# Binding a helical face of ribonuclease HII

A protein surface that mixes nonpolar side chains with charged ones poses a chemical problem: a binder has to displace water from the greasy parts without leaving the charges buried and unpaired. The target here, bacterial ribonuclease HII, presented such a surface, built mostly from helices with a short stretch of strand alongside. All structures and binding effects described below were predicted by computation, and none was measured.

Target sequence: MKKNFRSFEEKWWSKNHYLIAGVDEAGRGPVAGPVVSAAVIFPDNISIDGIDDSKELTPEEREELFQIIMEKALAVGVAYTDNVVIDKINILQATYLTMKRALAKLKILPDVVLVDGYPIPDLVLKQESIIKGDSKSISIAAASIVAKVHRDRIMEFYGMEYPEYNFETNKGYATPKHIEIIIKKGPCEIHRKTFAPVKEIIKKVFGDKI

Starting minibinder, 76 residues: MKIEKTKKFFKEFIREFRPDLGDEELDKYFELLRKNPEIAKQFVKVVVSYFGGGSDLEVNKLFNDFMKLFIKALKQ

Computed backbone of the complex, before any changes:
Amino acid sequence: MKKNFRSFEEKWWSKNHYLIAGVDEAGRGPVAGPVVSAAVIFPDNISIDGIDDSKELTPEEREELFQIIMEKALAVGVAYTDNVVIDKINILQATYLTMKRALAKLKILPDVVLVDGYPIPDLVLKQESIIKGDSKSISIAAASIVAKVHRDRIMEFYGMEYPEYNFETNKGYATPKHIEIIIKKGPCEIHRKTFAPVKEIIKKVFGDKI
Amino acid sequence: MKIEKTKKFFKEFIREFRPDLGDEELDKYFELLRKNPEIAKQFVKVVVSYFGGGSDLEVNKLFNDFMKLFIKALKQ
């Protein structure tokens, strides 16, 4: 018998808090593009086969689970924070801002927020933070999938806008090939200019002209 | 396979604003977007504003400006 992937949700259900929003983000590590956060509320007794294997999902499996999540969820909120804001306020603050915005986009007010990692600062809503929550909570796992799918999609469209940077493949991560392109052509409008190695490349190769 | 998922997202997103548009018309719009980085740029502006902090008025203006690019591209 497998471990109960709903144990955190069931704890709050037993306390008569039924509207549980799971929150997670995607895109803290890349050197280009937005950070994306999602908030997901499920009905009671939700079960989704294969959602607990989230770290080993193929792109096809992730898209299938995404469709199931969107079909079964009571509410989904999604928000992006672009690279300009990330450079201005840093990635940690941009992530928290994006999580708050994702929650604000929910059409149903949650009773409790389950957030991956650490507590969201200054959140009025009742919350519980869960380290590696995407591997412990069905609600957080769903939010992780929704955030990842949304971020991958927008990076594919950025690949159409900026075909020379290969964003459709690298998703804005600093792969060796992506770094070579940045050195050769310079950063584009969606690069996070305060992130290593983009910052160092700008200074050493192109000077302080951004 | 990957392009089909990108097209599906595009069509679903456009229908948030224009639920009247059919698959055949949206397929044509997506093909124009793939061929024209300036159309792709404008689409991304709408998406980022919609999911970012953009007001309803700002998002609708960006969307309307974006749709005008299809009208221009189809005049050929």
């Amino acid at each position: 018998m497998k471990k109960n992937f709903r144990s955190f949700e069931e704890k709050w259900w037993s306390k008569n808090h039924y509207l549980i929003a799971g929150v997670d983000e995607a895109g803290r590590g890349p050197v280009a593009g937005p950070v994306v956060s999602a908030a997901v509320i499920f009905p009671d007794n939700i079960s989704i086969d294969g959602i607990d294997d989230s770290k080993e999902l193929t792109p096809e499996e992730r898209e299938e689970l995404f469709q199931i999540i969107m079909e079964k969820a009571l509410a989904v909120g999604v928000a992006y924070t672009d690279n300009v804001v990330i450079d201005k306020i840093n990635i940690l603050q941009a992530t928290y801002l994006t999580m708050k915005r994702a929650l604000a986009k929910l059409k149903i007010l949650p009773d409790v927020v389950l957030v991956d990692g650490y507590p969201i600062p200054d959140l009025v809503l009742k919350q519980e933070s869960i380290i590696k929550g995407d591997s412990k909570s069905i609600s957080i796992a769903a939010a992780s999938i929704v955030a990842k799918v949304h971020r991958d999609r927008i990076m594919e469209f950025y690949g159409m806008e900026y075909p020379e940077y290969n964003f459709e493949t690298n998703k804005g991560y600093a792969t060796p090939k992506h770094i070579e392109i940045i050195i050769k052509k310079g950063p584009c409008e969606i690069h996070r200019k305060t992130f290593a190695p983009v910052k160092e490349i700008i200074k050493k190769v192109f000077g302080d002209k951004i | 396979m990957k392009i089909e998922k990108t097209k599906k997202f595009f069509k679903e997103f456009i229908r948030e604003f224009r639920p009247d548009l059919g698959d055949e018309e949206l397929d044509k719009y997506f093909e124009l977007l793939r061929k024209n980085p300036e159309i792709a740029k404008q689409f991304v502006k709408v998406v980022v504003s919609y999911f970012g902090g953009g007001s309803d008025l700002e998002v609708n203006k960006l969307f309307n400006d974006f749709m005008k690019l299809f009208i221009k591209a189809l005049k050929q």

Each design added one or more swaps to the running best, initially this starting sequence, and was compared with it.

## Design 1: K5H+A40I+Y50E

Binder Lys5 lay against target Glu63, Ala40 touched target Met160 and Glu161, and the backbone of Tyr50 hydrogen-bonded to target Lys105. After the three swaps, predicted affinity held about level, and the running best stayed as it was.

The new residues kept the same partners, although binder Lys2 lost a hydrogen bond to the backbone of target Glu168. Position 50 probably tolerated such different chemistry because it bonded through its main chain.

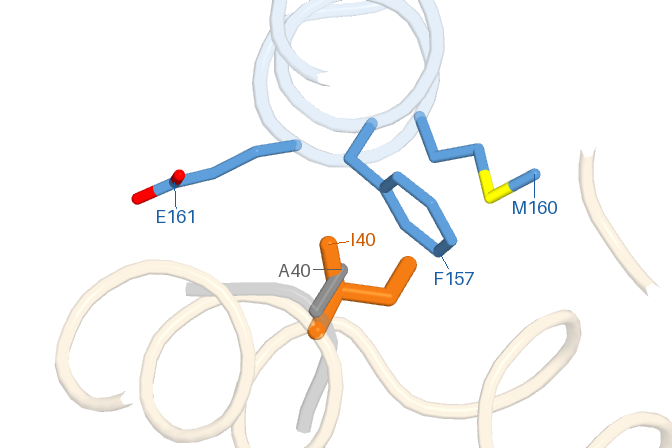
A40I beside target Phe157, Met160 and Glu161, with the old side chain in gray, the new one in orange and target residues in blue. These views use one predicted model apiece and draw its polar contacts as dashes; the description keeps to bonds found in a majority of the models.

## Design 2: V48M

Val48, in the binder's third helix, touched only target Ile154. Introduced into this binder, V48M was a large improvement for predicted binding, and the design became the running best.

Met48 retained that contact and also reached target Pro34, Tyr80 and Asp82. Its longer, flexible side chain apparently filled space that the short, branched valine had left open. Binder Lys2 again lost its hydrogen bond to target Glu168.

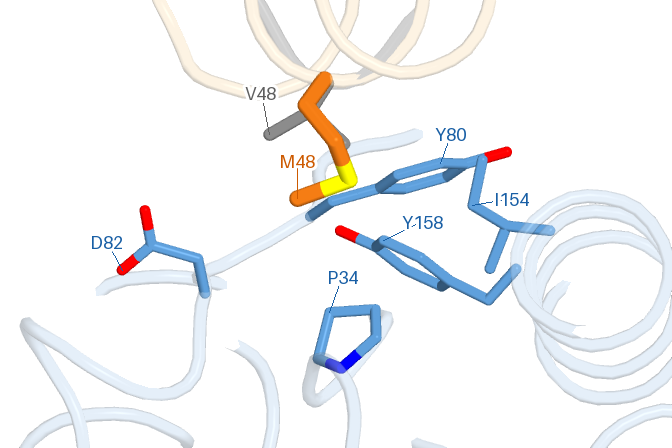
V48M among target Pro34, Tyr80, Asp82, Ile154 and Tyr158.

## Design 3: F30I+R34Y+K41R

In the binder's second helix, Phe30 rested on target Phe157 and Met160, and Arg34 on that same methionine. Binder Lys41 touched target Glu161. With these swaps, the binder was expected to bind far less tightly, and they were dropped.

Tyr34 stayed on target Met160 and Arg41 gained a salt bridge to target Glu161. However, Ile30 made no lasting contact, and binder Phe10 also left target Phe157. The lost aromatic packing may have outweighed the new charge pairing, though the swaps were not tested separately.

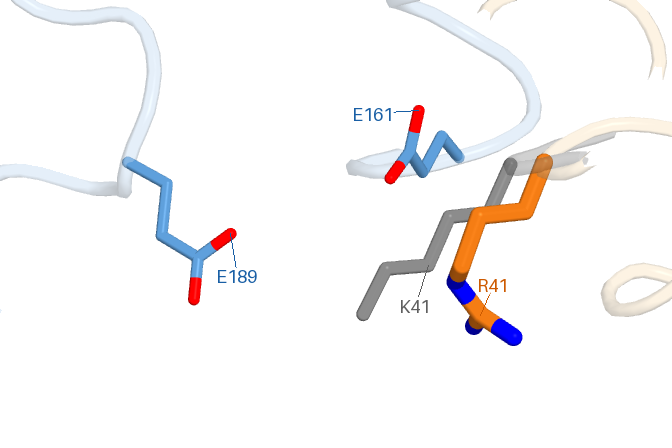
K41R with target Glu161 and Glu189.

## Design 4: K5S+T6L+L33V

Binder Lys5 touched target Glu63, Thr6 hydrogen-bonded to target Glu156, and both Thr6 and Leu33 met target Phe157. Modelled in complex with the target, this variant seemed a stronger binder, and it became the running best.

Ser5 formed a hydrogen bond to target Glu63, Leu6 traded threonine's hydrogen bond for packing across target Arg153, Glu156 and Phe157, and Val33 kept its partner. Binder Met1 also settled onto target Asp152, Arg153 and Glu156. Leucine may have helped by covering the carbon stems of charged side chains, but the gain belonged to the three swaps together.

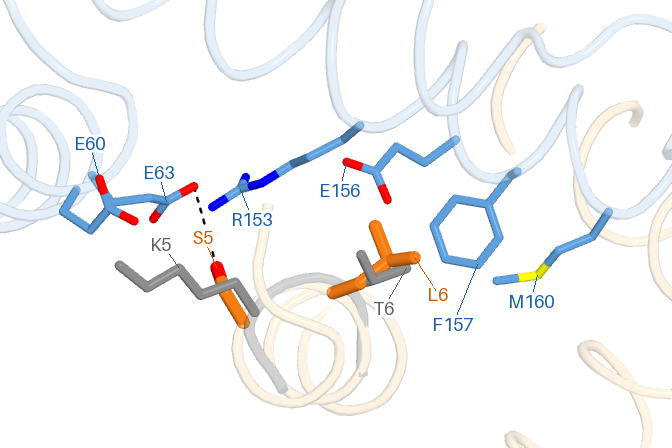
T6L and K5S near target Glu63, Arg153, Glu156 and Phe157.

## Design 5: F9L

Phe9, in the binder's first helix, lay against target Arg153 and Phe157. As a result of F9L, predicted affinity decreased sharply, so phenylalanine was retained.

Leu9 still touched the arginine but no longer reached target Phe157. Being nonpolar was evidently not enough here, and the broad, flat ring was probably needed to span both partners.

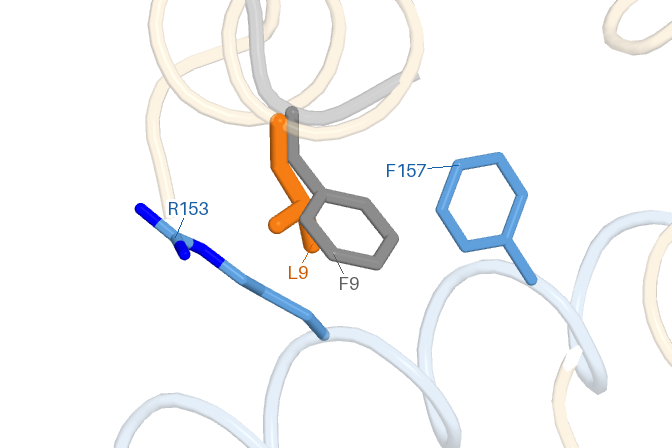
F9L beside target Arg153 and Phe157.

## Design 6: S5R

Binder Ser5 touched target Glu63 and hydrogen-bonded to it. Introducing S5R was a roughly neutral change for computed binding, and serine stayed.

Arg5 lay against the glutamate without a hydrogen bond or salt bridge, and binder Met1 lost its contacts. This suggested that neither the serine's bond nor the packing of Met1 contributed much.

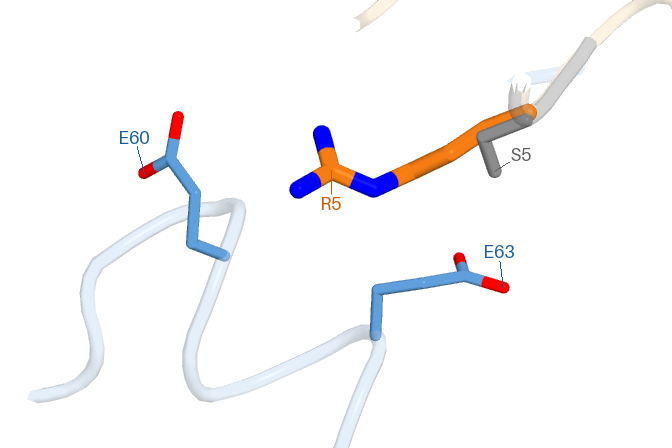
S5R with target Glu60 and Glu63.

## Design 7: M1A+A40Y+F51W

Binder Met1 touched target Asp152, Arg153 and Glu156, and Ala40 sat by target Met160 and Glu161. Binder Phe51 nestled against target Val78, Tyr80 and His150, sharing a main-chain hydrogen bond with that tyrosine. With these swaps, the binder was expected to bind much less tightly, and the design was set aside.

The complex could not be placed reliably, so no new contacts could be read. Crowding by the larger rings at positions 40 and 51 was one possible cause.

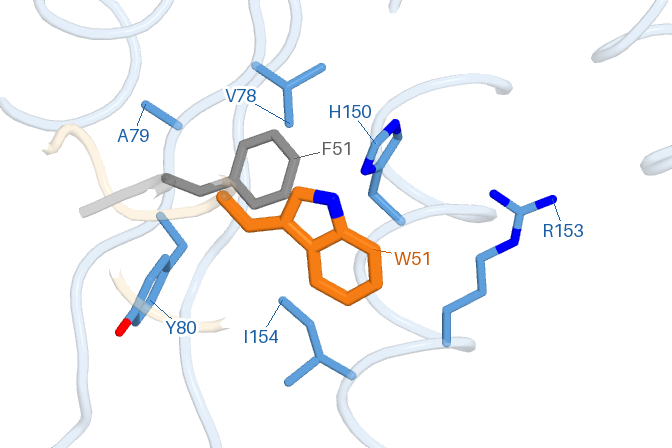
F51W near target Val78, Ala79, Tyr80 and His150.

## Design 8: K8N+V33F+M48R

Binder Lys8 grazed target Gln67, Val33 met target Phe157, and Met48 lay among target Pro34, Tyr80, Asp82, Ile154 and Tyr158. Once modelled, the variant appeared to be a far weaker binder and was not kept.

No dependable binding arrangement emerged. Arginine would have brought a charge into largely nonpolar surroundings, and Phe33 may have been too bulky, but neither effect was isolated.

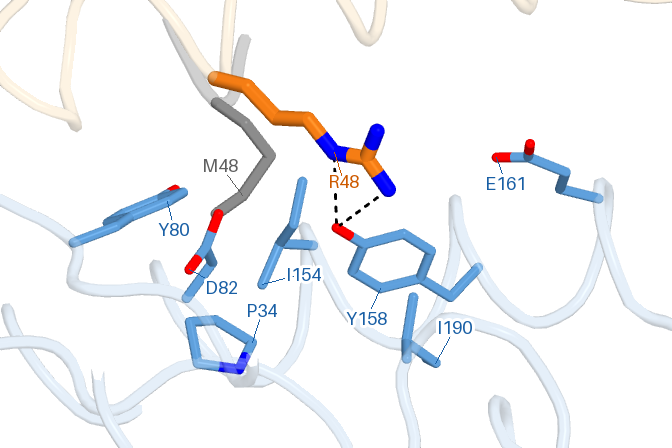
M48R among target Pro34, Tyr80, Asp82, Ile154 and Tyr158.

## Design 9: F9E+V44W+M48F

Binder Phe9 spanned target Arg153 and Phe157, Val44 sat on target Ile154, Phe157 and Tyr158, and Met48 stretched from target Ile154 to Pro34 and Asp82. As a result of the swaps, computed affinity fell steeply, and the running best was unchanged.

The binder shifted on the target. Glu9 formed a salt bridge with target Arg153 but left Phe157 and approached the like-charged Glu63. Trp44 lost target Tyr158, and Phe48 lost target Pro34 and Asp82. Further salt bridges appeared elsewhere, yet they apparently could not make up for the disturbed nonpolar fit.

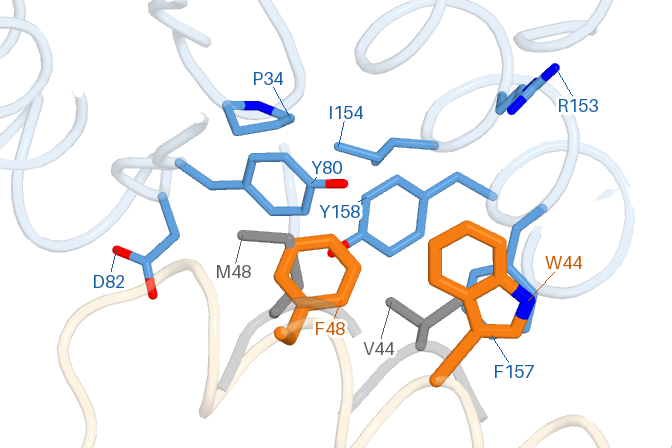
M48F and V44W with target Pro34, Tyr80, Asp82, Ile154, Phe157 and Tyr158.

## Design 10: V47L+L57E+F66L

Binder Val47 touched target Tyr80 and Ile154, while Leu57 and Phe66, in the binder's fourth helix, had no consistent contact with the target. Introduced together, these swaps improved predicted binding, and all three were carried forward into the running best.

Leu47 lay on target Ile154 and Phe157, having exchanged the tyrosine for the phenylalanine. Binder Glu57 and Leu66 remained off the interface. Extra cover for target Phe157 was a plausible reason, although the other swaps could have acted through the binder's own fold.

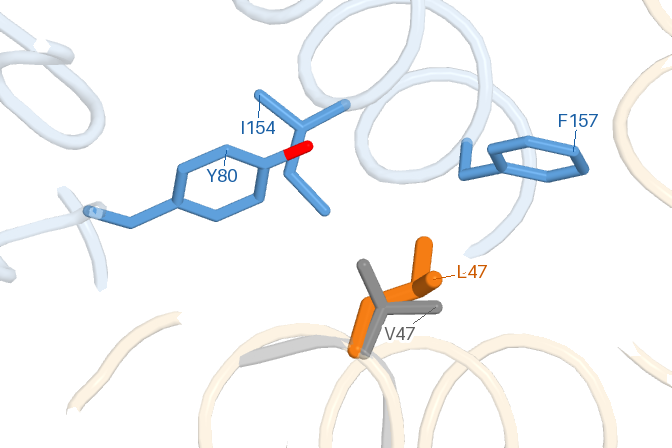
V47L beside target Tyr80, Ile154 and Phe157.

## Design 11: F9I+F10N+F51I

Binder Phe9 rested on target Arg153 and Phe157, binder Phe10 just brushed the latter, and Phe51 met target Val78, Tyr80 and His150. With all three rings replaced, the binder was expected to bind far less tightly, and the swaps were discarded.

Modelling gave no trustworthy placement. Removing aromatic surface from two separate parts of the interface probably left too little to hold the binder in position.

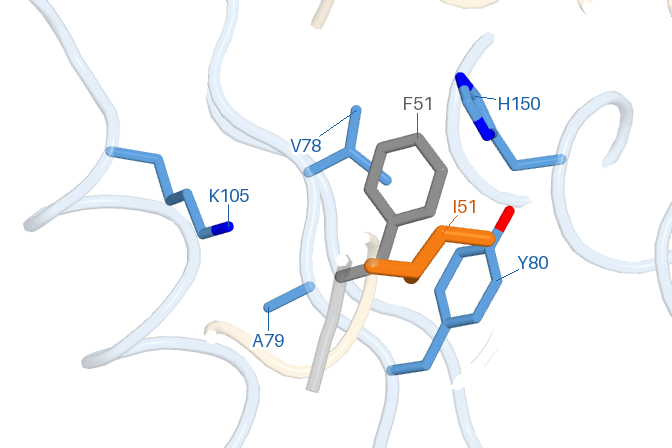
F51I, laid onto the earlier design's pose, near target Val78, Tyr80, Lys105 and His150.

## Design 12: K2S

In the running best, Lys2 of the binder's opening loop made a salt bridge with target Glu60. The modelled K2S variant seemed little different as a binder, so lysine remained.

Ser2 had no persistent partner. The bridge was probably worth little, as is common for ion pairs on flexible ends where water competes for both charges.

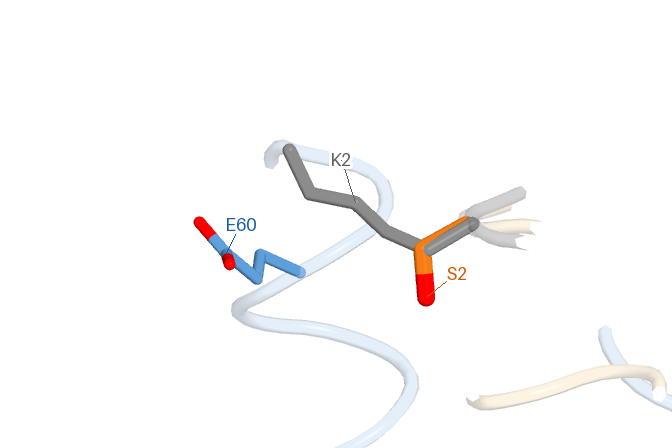
K2S with target Glu60.

## Design 13: K2L+R34Q+F51V

Binder Lys2 paired with target Glu60, Arg34 lay on target Met160, and Phe51 touched target Val78, Tyr80 and His150. As a result of these swaps, predicted affinity decreased, and the design was passed over.

Leu2 touched target Pro59 and Glu60, and Gln34 stayed on the methionine. Val51 fell short of target His150, although its backbone took over from binder Tyr50 in bonding to target Lys105. Binder Leu47 lost target Phe157, and Gly52 lost its backbone hydrogen bond to target Arg101. Since position 2 had tolerated losing its charge, the smaller side chain at 51 was the likeliest cause, though not a proven one.

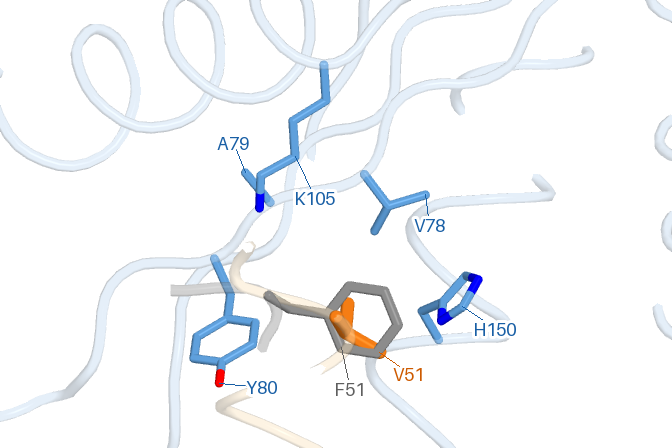
F51V beside target Val78, Tyr80, Lys105 and His150.

## Design 14: V44I

Binder Val44 sat against target Ile154, Phe157 and Tyr158. Introduced here, V44I was an essentially neutral change for predicted binding, and valine was kept.

Ile44 touched the same residues. The site seemed to have room for one more carbon on a similarly branched side chain without rewarding it.

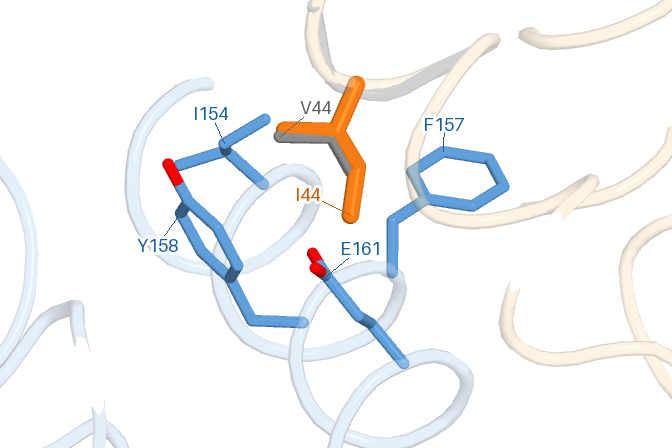
V44I among target Ile154, Phe157, Tyr158 and Glu161.

## Design 15: F9E+A40F+F43Q

Binder Phe9 and Phe43 both pressed on target Phe157, with Phe9 also touching target Arg153, while Ala40 met target Met160 and Glu161. With these swaps, the binder was expected to bind much less tightly, and none was retained.

The binder's position was too uncertain to assign contacts. Replacing two rings with polar side chains probably broke up the nonpolar shell around target Phe157, and the bulk at position 40 may have contributed.

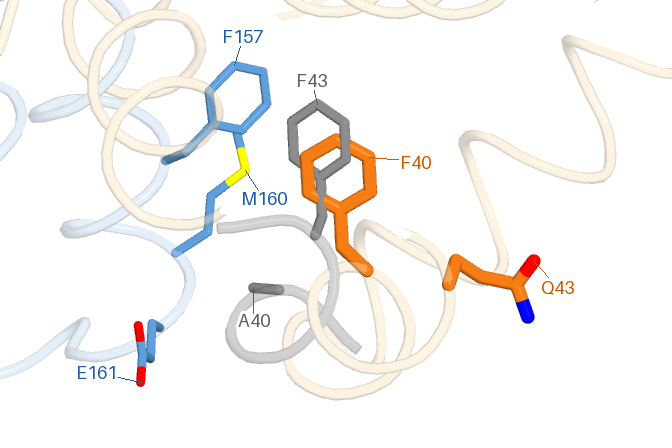
F43Q and A40F, laid onto the earlier design's pose, with target Phe157, Met160 and Glu161.

## Design 16: L6F+M48Q+F51K

Binder Leu6 covered target Arg153, Glu156 and Phe157. Binder Met48 and Phe51 both touched target Tyr80, along with neighbours including Ile154 and His150, respectively. Modelled with the target, the variant seemed a far weaker binder, and the running best stood.

No reliable complex was obtained, leaving the cause open. Glutamine and lysine both pay a price for shedding water, which may have made them poor matches for these mostly nonpolar sites.

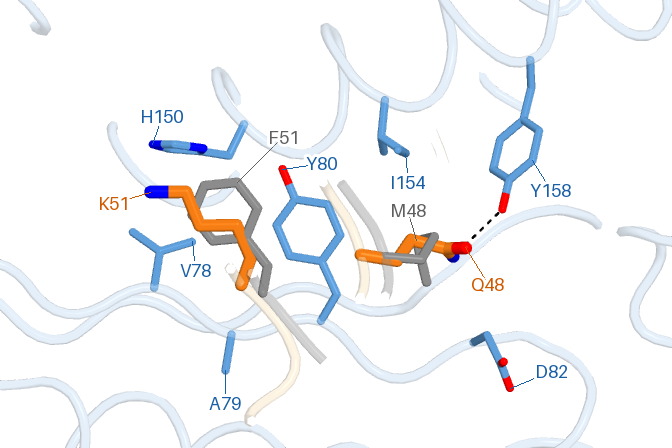
F51K and M48Q near target Val78, Tyr80, Asp82, His150 and Ile154.

## The overall best design

Design 10 was the best overall, with predicted binding far better than that of the start. It carried K5S+T6L+L33V+V47L+M48, that methionine having come from V48M, together with L57E+F66L in the fourth helix.

Final sequence: MKIESLKKFFKEFIREFRPDLGDEELDKYFELVRKNPEIAKQFVKVLMSYFGGGSDEEVNKLFNDLMKLFIKALKQ

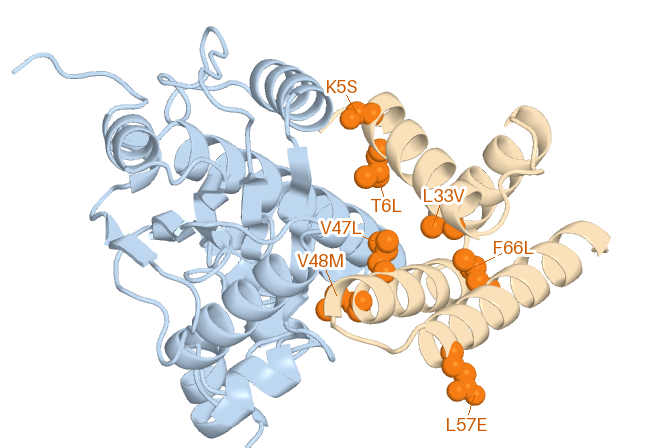
The whole final complex, with the target in pale blue, the binder in pale orange and the side chains that differ from the start as orange spheres.

## What this target wants from a binder

The predictions favored close nonpolar cover of target Phe157 and Ile154, extended to the strand at Val78 and Tyr80. The clearest evidence came from single swaps in the binder: an aromatic ring did much better than leucine at position 9, and a long, flexible methionine much better than valine at 48. Combined swaps also pointed to keeping phenylalanine at 30, 43 and 51. Medium-sized aliphatic side chains at 6, 33, 44 and 47 completed the packing, with valine and isoleucine about equal at 44.

Binder positions 2 and 5, at the charged edge, accepted varied side chains, and added salt bridges did not rescue designs that had lost packing. The predictions argued against shrinking the interface rings and, on the less direct evidence of combined swaps, against polar or charged residues at 9, 43, 48 and 51 and bulkier rings at 33, 40, 44, 48 and 51.